Researcher: The target is a PEP-utilising enzyme mobile domain-containing protein from an Acidimicrobiaceae bacterium, possibly just one domain of it.

Its sequence is: MEQIGRGDPTYEFGTARGTWRRLEGPGDVLDLMDRGAEGIVAVIRDAGATFLSPIFDELAGVVCTGGTIRSHIGIVSREFRVPGVIAADLSSEPPDGTLVELDGATGTVTRIEP

The starting nanobody, numbered sequentially along its chain, is: QVQLQESGGGLVQAGGSLRLSCAASGTTFSENTMGWYRQAPGKEREFVATISRFGYALYADSVKGRFTISRDNAKNTVYLQMNSLKPEDTAVYYCAVRLRGPPSKKYWGQGTQVTVSS

Structure prediction before any mutation:
Amino acid sequence: MEQIGRGDPTYEFGTARGTWRRLEGPGDVLDLMDRGAEGIVAVIRDAGATFLSPIFDELAGVVCTGGTIRSHIGIVSREFRVPGVIAADLSSEPPDGTLVELDGATGTVTRIEP
Amino acid sequence: QVQLQESGGGLVQAGGSLRLSCAASGTTFSENTMGWYRQAPGKEREFVATISRFGYALYADSVKGRFTISRDNAKNTVYLQMNSLKPEDTAVYYCAVRLRGPPSKKYWGQGTQVTVSS
């Protein structure tokens, strides 16, 4: 297991696991809109982003490298009880499809090994 | 059975407006994500707009600022207001609903033709 970042948990969600998916805009979520977003940890830069709205309540988690827990992503994370780590400082970024864990007590993001 | 019925398509001159409607039945409308897609002849179907059960909307870049998706849960209907239409908006427009999984299932309407003339 390898810690890949740390930020502010959006609420006390314990732990959450999901598949890392870097998303930059609406075009990147089309696949998730078609198939659903169950098991996906969405990774975004903009804490004010609204492009996740069609699938947000389906996400396993969200990691955002900007904003604060009071930003839009923080608000919807708490509203829909979607585990979130915001203002994340990533020391590394794994490829899409990597299994990761979010810790709701420490705000750590960890790459999970088989 | 889930059924979707689009209406409001037609012929319009460039710069004009149309409002598409899609009435849904056979599902709990207020709990589902609704969307609009389009397909021009000889091209792949492409995303246009989607709206979550809570009213959060997402748009393709090509229509952002010109199109507005909305929903009326009391009427089980989703709308697409299309303003400042361009010839490249010409397509069959499809309404879609995605029911949450597992597994997620998507259902499509029959489509409505939108033709924008120069």

What is the site like?

Modeller: It is mostly helical. The target offers hydrophobic Leu30, Met33, Phe51 and Phe80, a loop bearing Pro54, and acidic Asp34, Asp57, Glu58 and Glu79. Every structure and outcome here comes from computer prediction, with no assay behind it. Edited residues are always the binder's, and the residues they touch are the target's.

Researcher: Phe54 in CDR2 rests against Phe80, Tyr59 has no steady partner, and Ser104 in CDR3 grazes Arg35, Gly36, Glu38 and Glu58. Would Phe54→Tyr/Tyr59→Arg/Ser104→Arg strengthen the grip?

Modeller: No, the predicted grip weakens. No reliable pose emerges, so contacts cannot single out a cause. The start remains the working design.

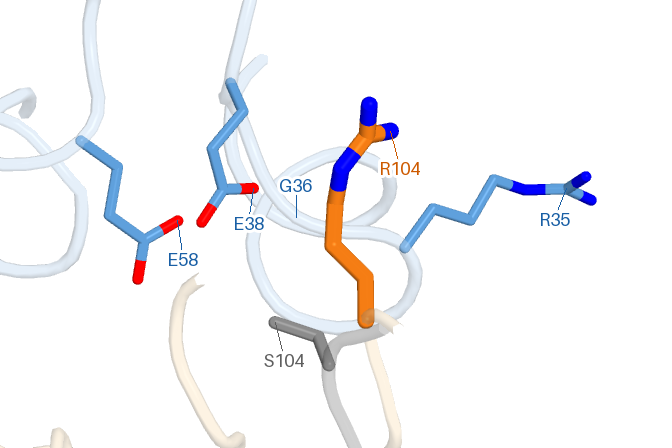
Ser104→Arg near Arg35, Gly36, Glu38 and Glu58, with the old side chain gray, the new one orange and target residues blue. Each close-up shows one of several predicted models, with close polar atoms joined by dashes; the description keeps to bonds found in a majority of the models.

Researcher: Ala57 in CDR2 brushes Ser53. With Phe54→Leu/Ala57→Pro, does the binder hold on differently?

Modeller: Not really; predicted binding is about the same, and the mutant is set aside. Leucine keeps the Phe80 contact, and the proline's backbone hydrogen-bonds to Ser53.

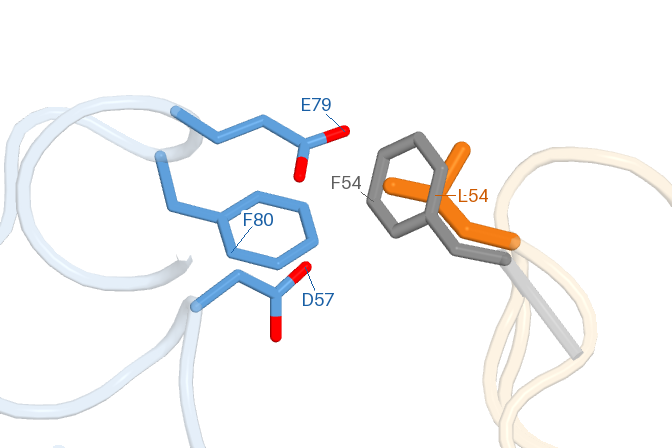
Phe54→Leu beside target Asp57, Glu79 and Phe80.

Researcher: Glu31 in CDR1 has no steady partner, while Ser52 in CDR2 skims Ser53 and Pro54. Should Glu31→Gln/Ser52→Asn/Ala57→Pro be avoided?

Modeller: No, it boosts predicted binding and becomes the working design. Asn52 hydrogen-bonds to the backbone of Ser53, plausibly because its amide reaches farther than serine's hydroxyl. Gln31 stays out of contact and Pro57 only brushes Ser53, but the credit cannot be divided.

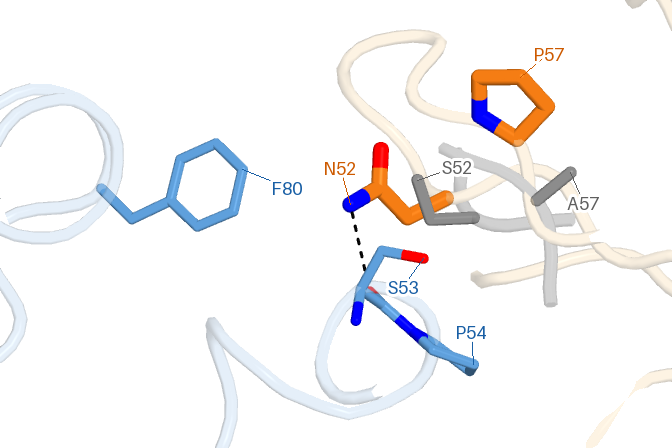
Ser52→Asn/Ala57→Pro near target Ser53, Pro54 and Phe80.

Researcher: Thr28 in CDR1 makes no lasting contact, and our Thr50 in CDR2 leans on Pro54. Which way does Thr28→Ile/Thr50→Ser move binding?

Modeller: Upward in the prediction, so both edits carry forward. Ile28 has no steady partner and Ser50 only grazes Met33 and Pro54, leaving the gain unexplained.

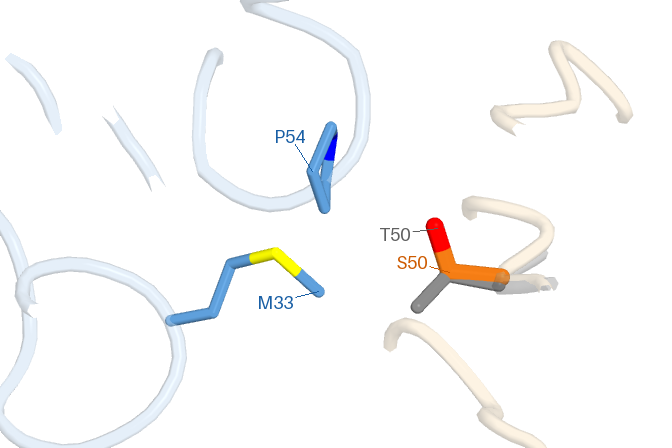
Thr50→Ser beside target Met33 and Pro54.

Researcher: Phe54 now meets Glu79 and Phe80. Tyr56 in CDR2 lies against His72, Val76, Glu79 and Phe80, hydrogen-bonding to Glu79. Arg100 in CDR3 salt-bridges Glu38, bonds to Asp57's backbone and touches Glu58. Is Phe54→Tyr/Tyr56→Val/Arg100→His deleterious?

Modeller: Yes, severely in the prediction, with no dependable pose. Losing both a broad ring and a positive charge could account for it.

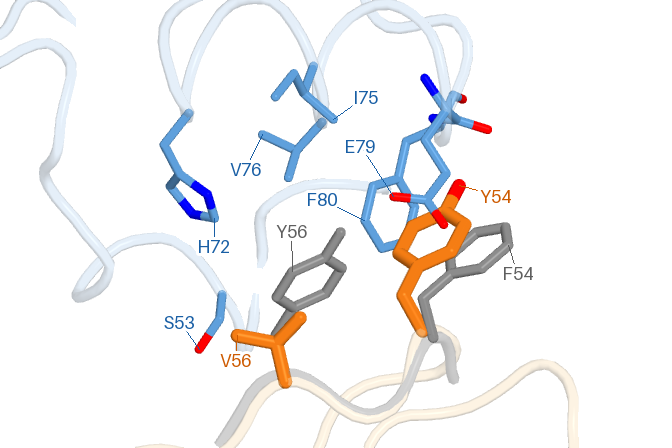
Tyr56→Val/Phe54→Tyr laid onto the earlier pose, near target His72, Val76, Glu79 and Phe80.

Researcher: Gly101 in CDR3 just reaches Glu38. Does Gly101→Ser outperform the working design?

Modeller: No, it is predicted to underperform. Ser101 finds no steady partner, although our Arg100 gains a salt bridge to Asp57. Perhaps the loop needs glycine's backbone freedom.

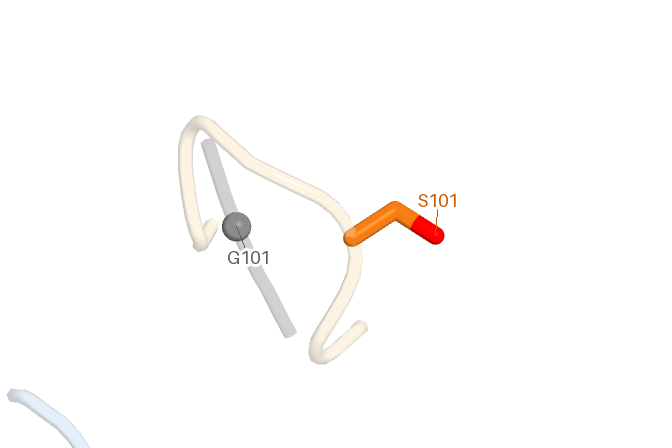
Gly101→Ser, with no target residue close enough to draw.

Researcher: Leu58 in CDR2 covers Phe51 and Pro54. Arg98 in CDR3 salt-bridges Glu58, bonds to Met33's backbone and contacts Asp34 and Arg35. Would Leu58→Gly/Arg98→Gly tighten the grip?

Modeller: No, the predicted grip weakens sharply and the pose becomes uncertain. Glycine supplies neither hydrophobic bulk nor charge, and either loss might matter.

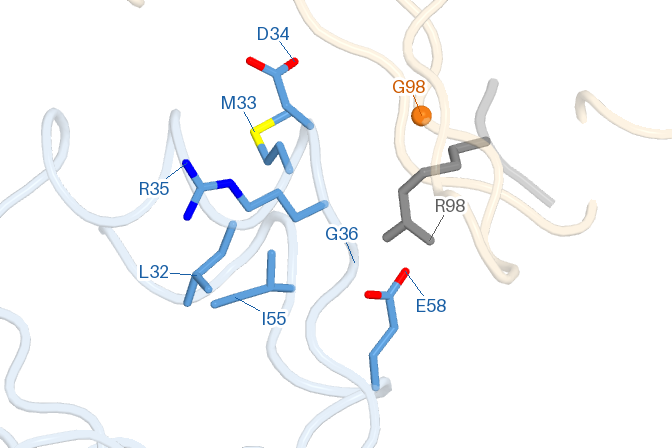
Arg98→Gly near target Met33, Asp34, Arg35 and Glu58.

Researcher: Arg53 in CDR2 salt-bridges Asp57 and touches Phe80. Ser50 still grazes Met33 and Pro54, and Phe54 meets Glu79 and Phe80. Does Ser50→Met/Arg53→Asp/Phe54→His change the hold?

Modeller: Yes, the modelled hold is far poorer, and the pose shifts. Met50 presses against Met33 and Pro54, and His54 hydrogen-bonds to Asp57. But Asp53 puts a negative charge beside Asp57, probably turning attraction into repulsion.

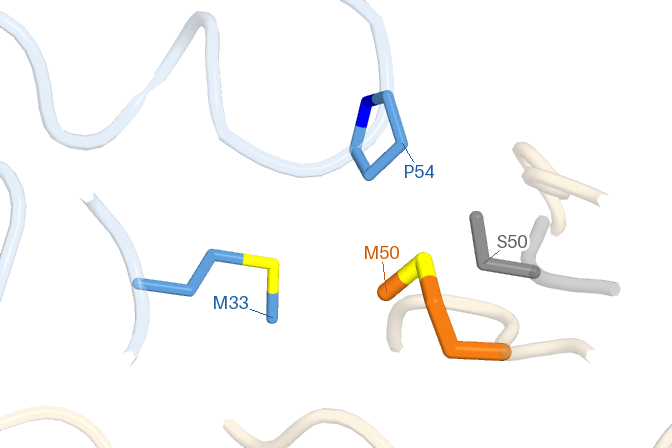
Ser50→Met beside target Met33 and Pro54.

Researcher: Tyr56 still spans the Phe80 patch and Arg100 pairs with Glu38. Should Tyr56→Ser/Arg100→Leu be avoided?

Modeller: Yes, predicted binding drops steeply, with no trustworthy pose. Serine is probably too short for the patch, and leucine cannot pair with an acid.

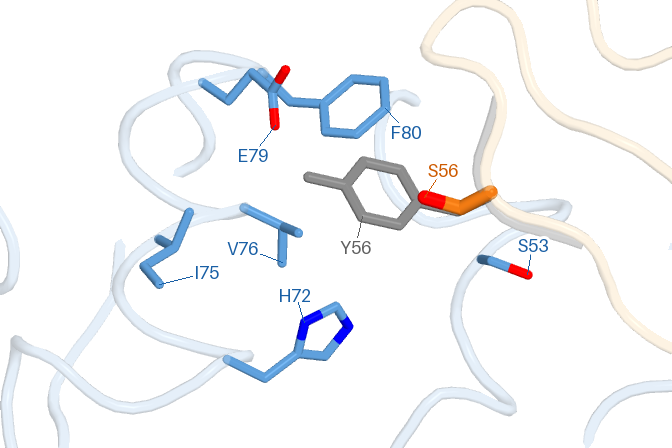
Tyr56→Ser laid onto the earlier pose, near target His72, Val76, Glu79 and Phe80.

Researcher: Thr33 in CDR1 touches Pro54 and bonds to its backbone, and both Ser50 and Leu58 also border that proline. Which way does Thr33→Tyr/Ser50→Val/Leu58→Trp move binding?

Modeller: Far downward in the prediction. Yet Tyr33 adds hydrogen bonds to Asp57 and Glu58, Val50 meets Met33 and Pro54, and Trp58 reaches Pro26. The extra bulk may unseat CDR2, since our Arg53 leaves Phe80 and our Phe54 leaves Glu79.

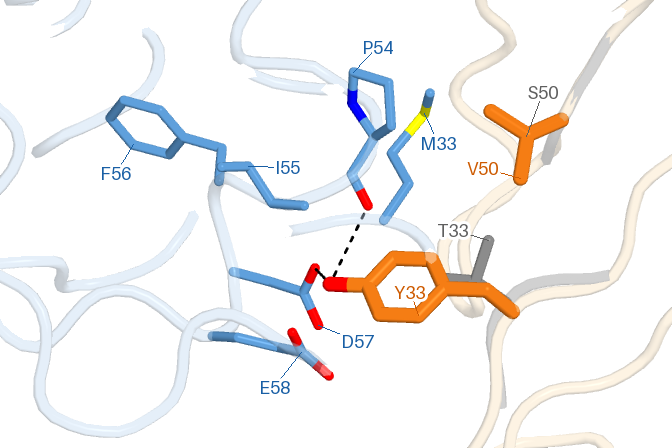
Thr33→Tyr/Ser50→Val near target Met33, Pro54, Asp57 and Glu58, with the old binder laid onto the new pose.

Researcher: Arg100 sits among Glu38, Asp57 and Glu58. Is Arg100→Tyr alone deleterious?

Modeller: Yes, strongly in the prediction. Tyrosine touches Glu38 and Glu58 and keeps the bond to Asp57's backbone, but the salt bridge goes and the pose shifts. This acidic patch seems to prefer a positive charge.

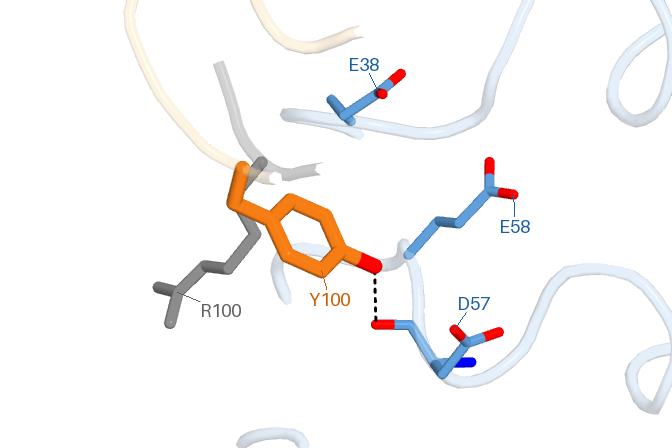
Arg100→Tyr near target Glu38, Asp57 and Glu58, with the old binder laid onto the new pose.

Researcher: Phe54 still contacts Glu79 and Phe80. Does Phe54→Leu alone outperform the working design?

Modeller: Yes, it is predicted to, and it takes over. Leucine keeps both contacts, while our Pro57 gains a backbone bond to Ser53 and our Arg100 loses its bond to Asp57. The smaller side chain may let CDR2 settle better. Its earlier neutral showing with Pro57 suggests that context matters.

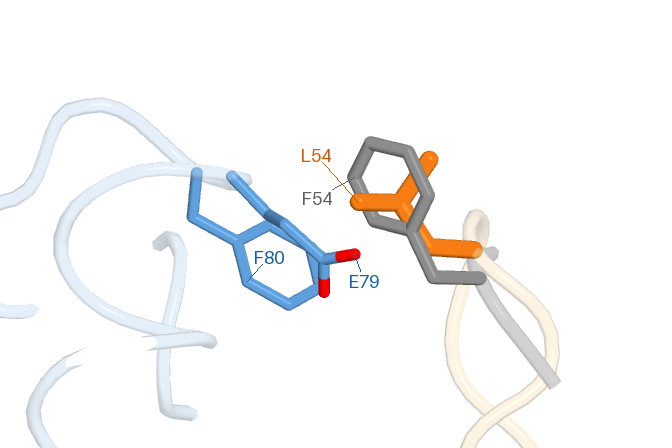
Phe54→Leu beside target Glu79 and Phe80.

Researcher: Asn52 bonds to Ser53 and touches Phe80, and Leu54 meets Glu79 and Phe80. Would Asn52→Ser/Leu54→Phe strengthen the grip?

Modeller: No, the predicted grip is much weaker. Ser52 merely brushes Ser53, Phe54 keeps only Phe80, and our Pro57 loses its bond. Asparagine and leucine probably help seat the loop together.

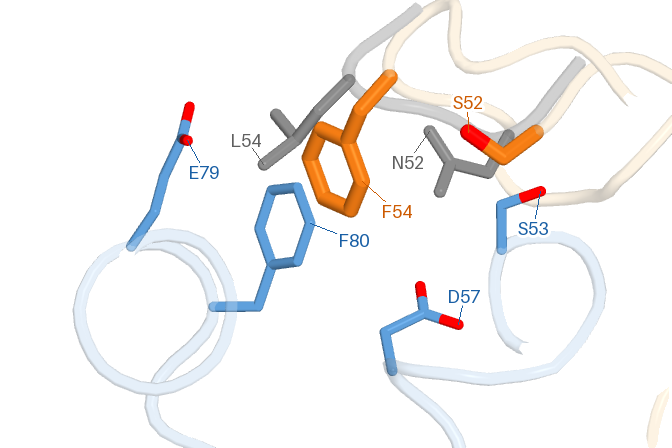
Leu54→Phe/Asn52→Ser near target Ser53, Asp57, Glu79 and Phe80.

Researcher: Tyr56 hydrogen-bonds to Glu79 from its patch. Does Tyr56→Phe alter the hold?

Modeller: Yes, it loses hold in the prediction. The ring still meets His72, Val76 and Phe80 but leaves Glu79, suggesting that the hydroxyl's bond is useful.

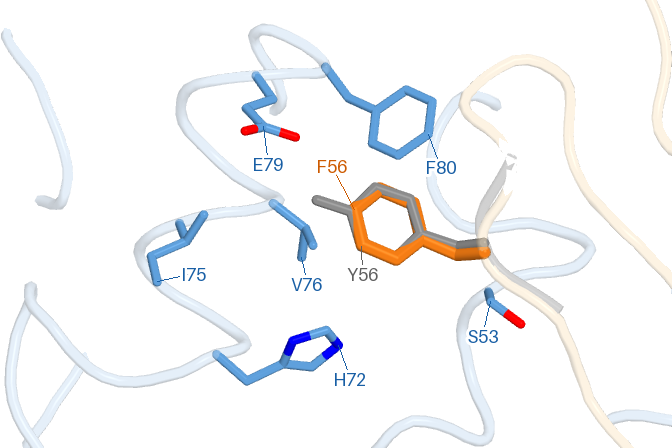
Tyr56→Phe near target His72, Val76, Glu79 and Phe80.

Researcher: Thr33 bonds to Pro54, and Arg53 pairs with Asp57. Should Thr33→Arg/Arg53→Asp be avoided?

Modeller: Yes, predicted binding falls heavily, without a reliable pose. Crowding at Pro54 and repulsion from Asp57 are both plausible.

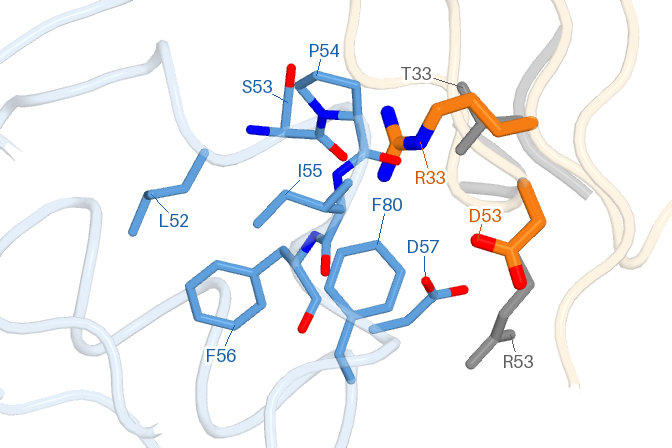
Thr33→Arg/Arg53→Asp laid onto the earlier pose, near target Pro54, Asp57 and Phe80.

Researcher: Arg53 touches Phe80 as well as Asp57. Which way does Arg53→Gly move binding?

Modeller: Downward in the prediction. Glycine keeps neither contact, and our Tyr56 slips off Phe80. Arginine likely contributes both charge and packing.

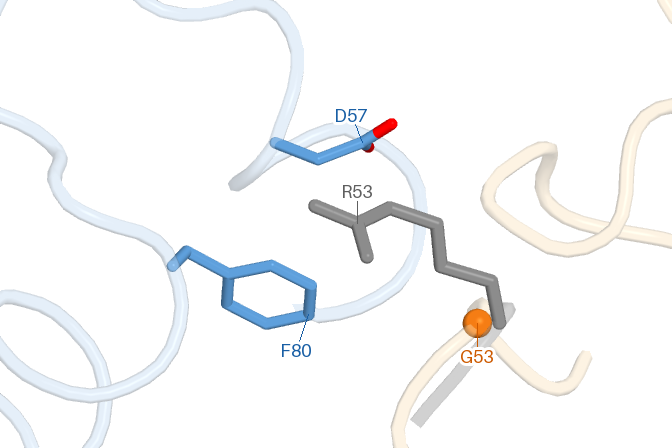
Arg53→Gly beside target Asp57 and Phe80.

Researcher: Ser50 grazes Met33 and Pro54, Leu54 meets Glu79 and Phe80, and Arg100 now just rests against Glu58. Is Ser50→Pro/Leu54→Ile/Arg100→Tyr deleterious?

Modeller: Yes, the predicted loss is large. Pro50 sits against Met33 and Pro54, Ile54 keeps only Phe80, and Tyr100 hydrogen-bonds to Asp57. The lost charge is a suspect, given tyrosine's earlier result, but the other edits may contribute.

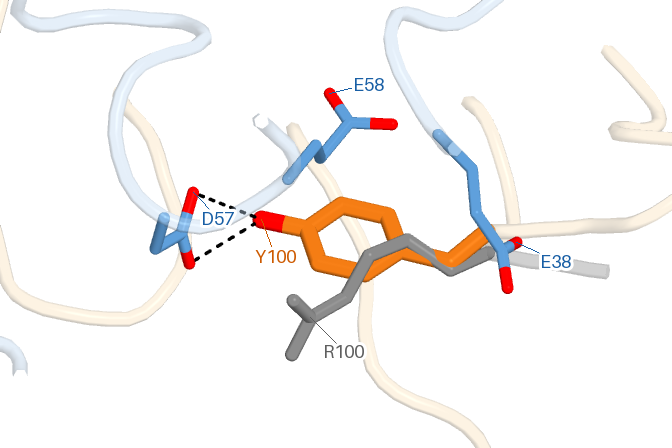
Arg100→Tyr near target Glu38, Asp57 and Glu58.

Researcher: Tyr56 and Arg98 retain their bonds to Glu79 and Glu58, respectively. Does Tyr56→Ile/Arg98→Ile outperform the working design?

Modeller: No, it is predicted to do far worse, and no pose is convincing. Isoleucine can form neither bond, a likely reason.

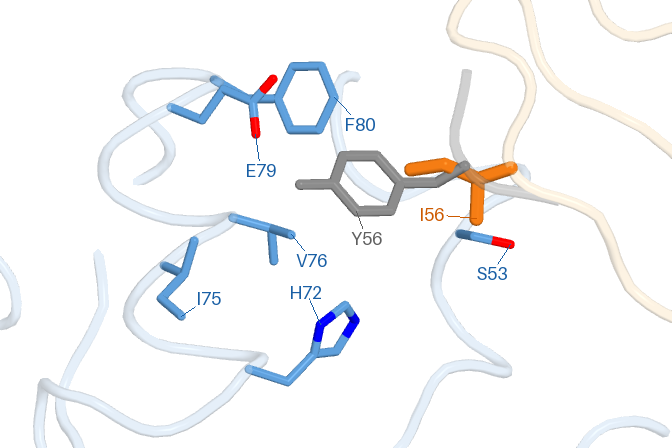
Tyr56→Ile near target His72, Val76, Glu79 and Phe80.

Researcher: Which design comes out best?

Modeller: The one carrying Thr28→Ile/Glu31→Gln/Thr50→Ser/Ser52→Asn/Phe54→Leu/Ala57→Pro. It is predicted to bind far better than the start, with a confidently modelled interface.

Its sequence is: QVQLQESGGGLVQAGGSLRLSCAASGTIFSQNTMGWYRQAPGKEREFVASINRLGYPLYADSVKGRFTISRDNAKNTVYLQMNSLKPEDTAVYYCAVRLRGPPSKKYWGQGTQVTVSS

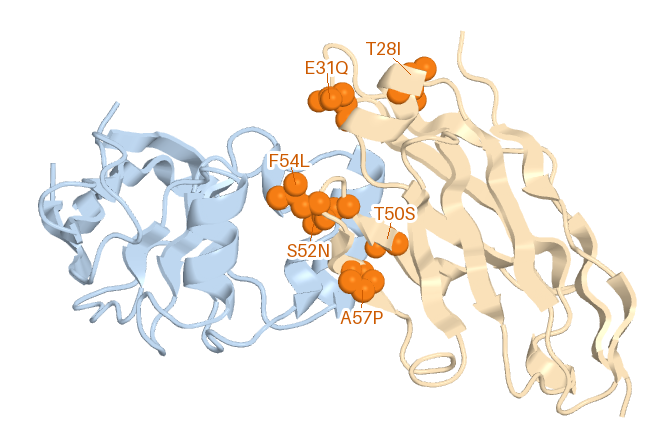
The final complex, with the target pale blue, the binder pale orange and side chains that differ from the start as orange spheres.

Researcher: What does this target want from a binder?

Modeller: The predictions favor a snug CDR2. The binder's Tyr56 offers a ring to the patch around Phe80 and a hydroxyl to Glu79, with Leu54 alongside, while Asn52 and Pro57 hydrogen-bond to target Ser53.

They also favor positive charges facing the target's acids: Arg53 at Asp57, and Arg98 and Arg100 near Glu58. The binder's Lys106 pairs with Asp34 and its Phe47 covers Leu30 and Met33, though neither is tested. Around target Pro54, the favored design keeps small Thr33 and Ser50 with hydrophobic Leu58, on evidence from combined edits only.

The predictions argue against removing those arginines, placing an acid beside target Asp57, or replacing the binder's Tyr56 or Gly101. Adding bulk around target Pro54 also looks risky, since those mutants fare worse even when they gain contacts.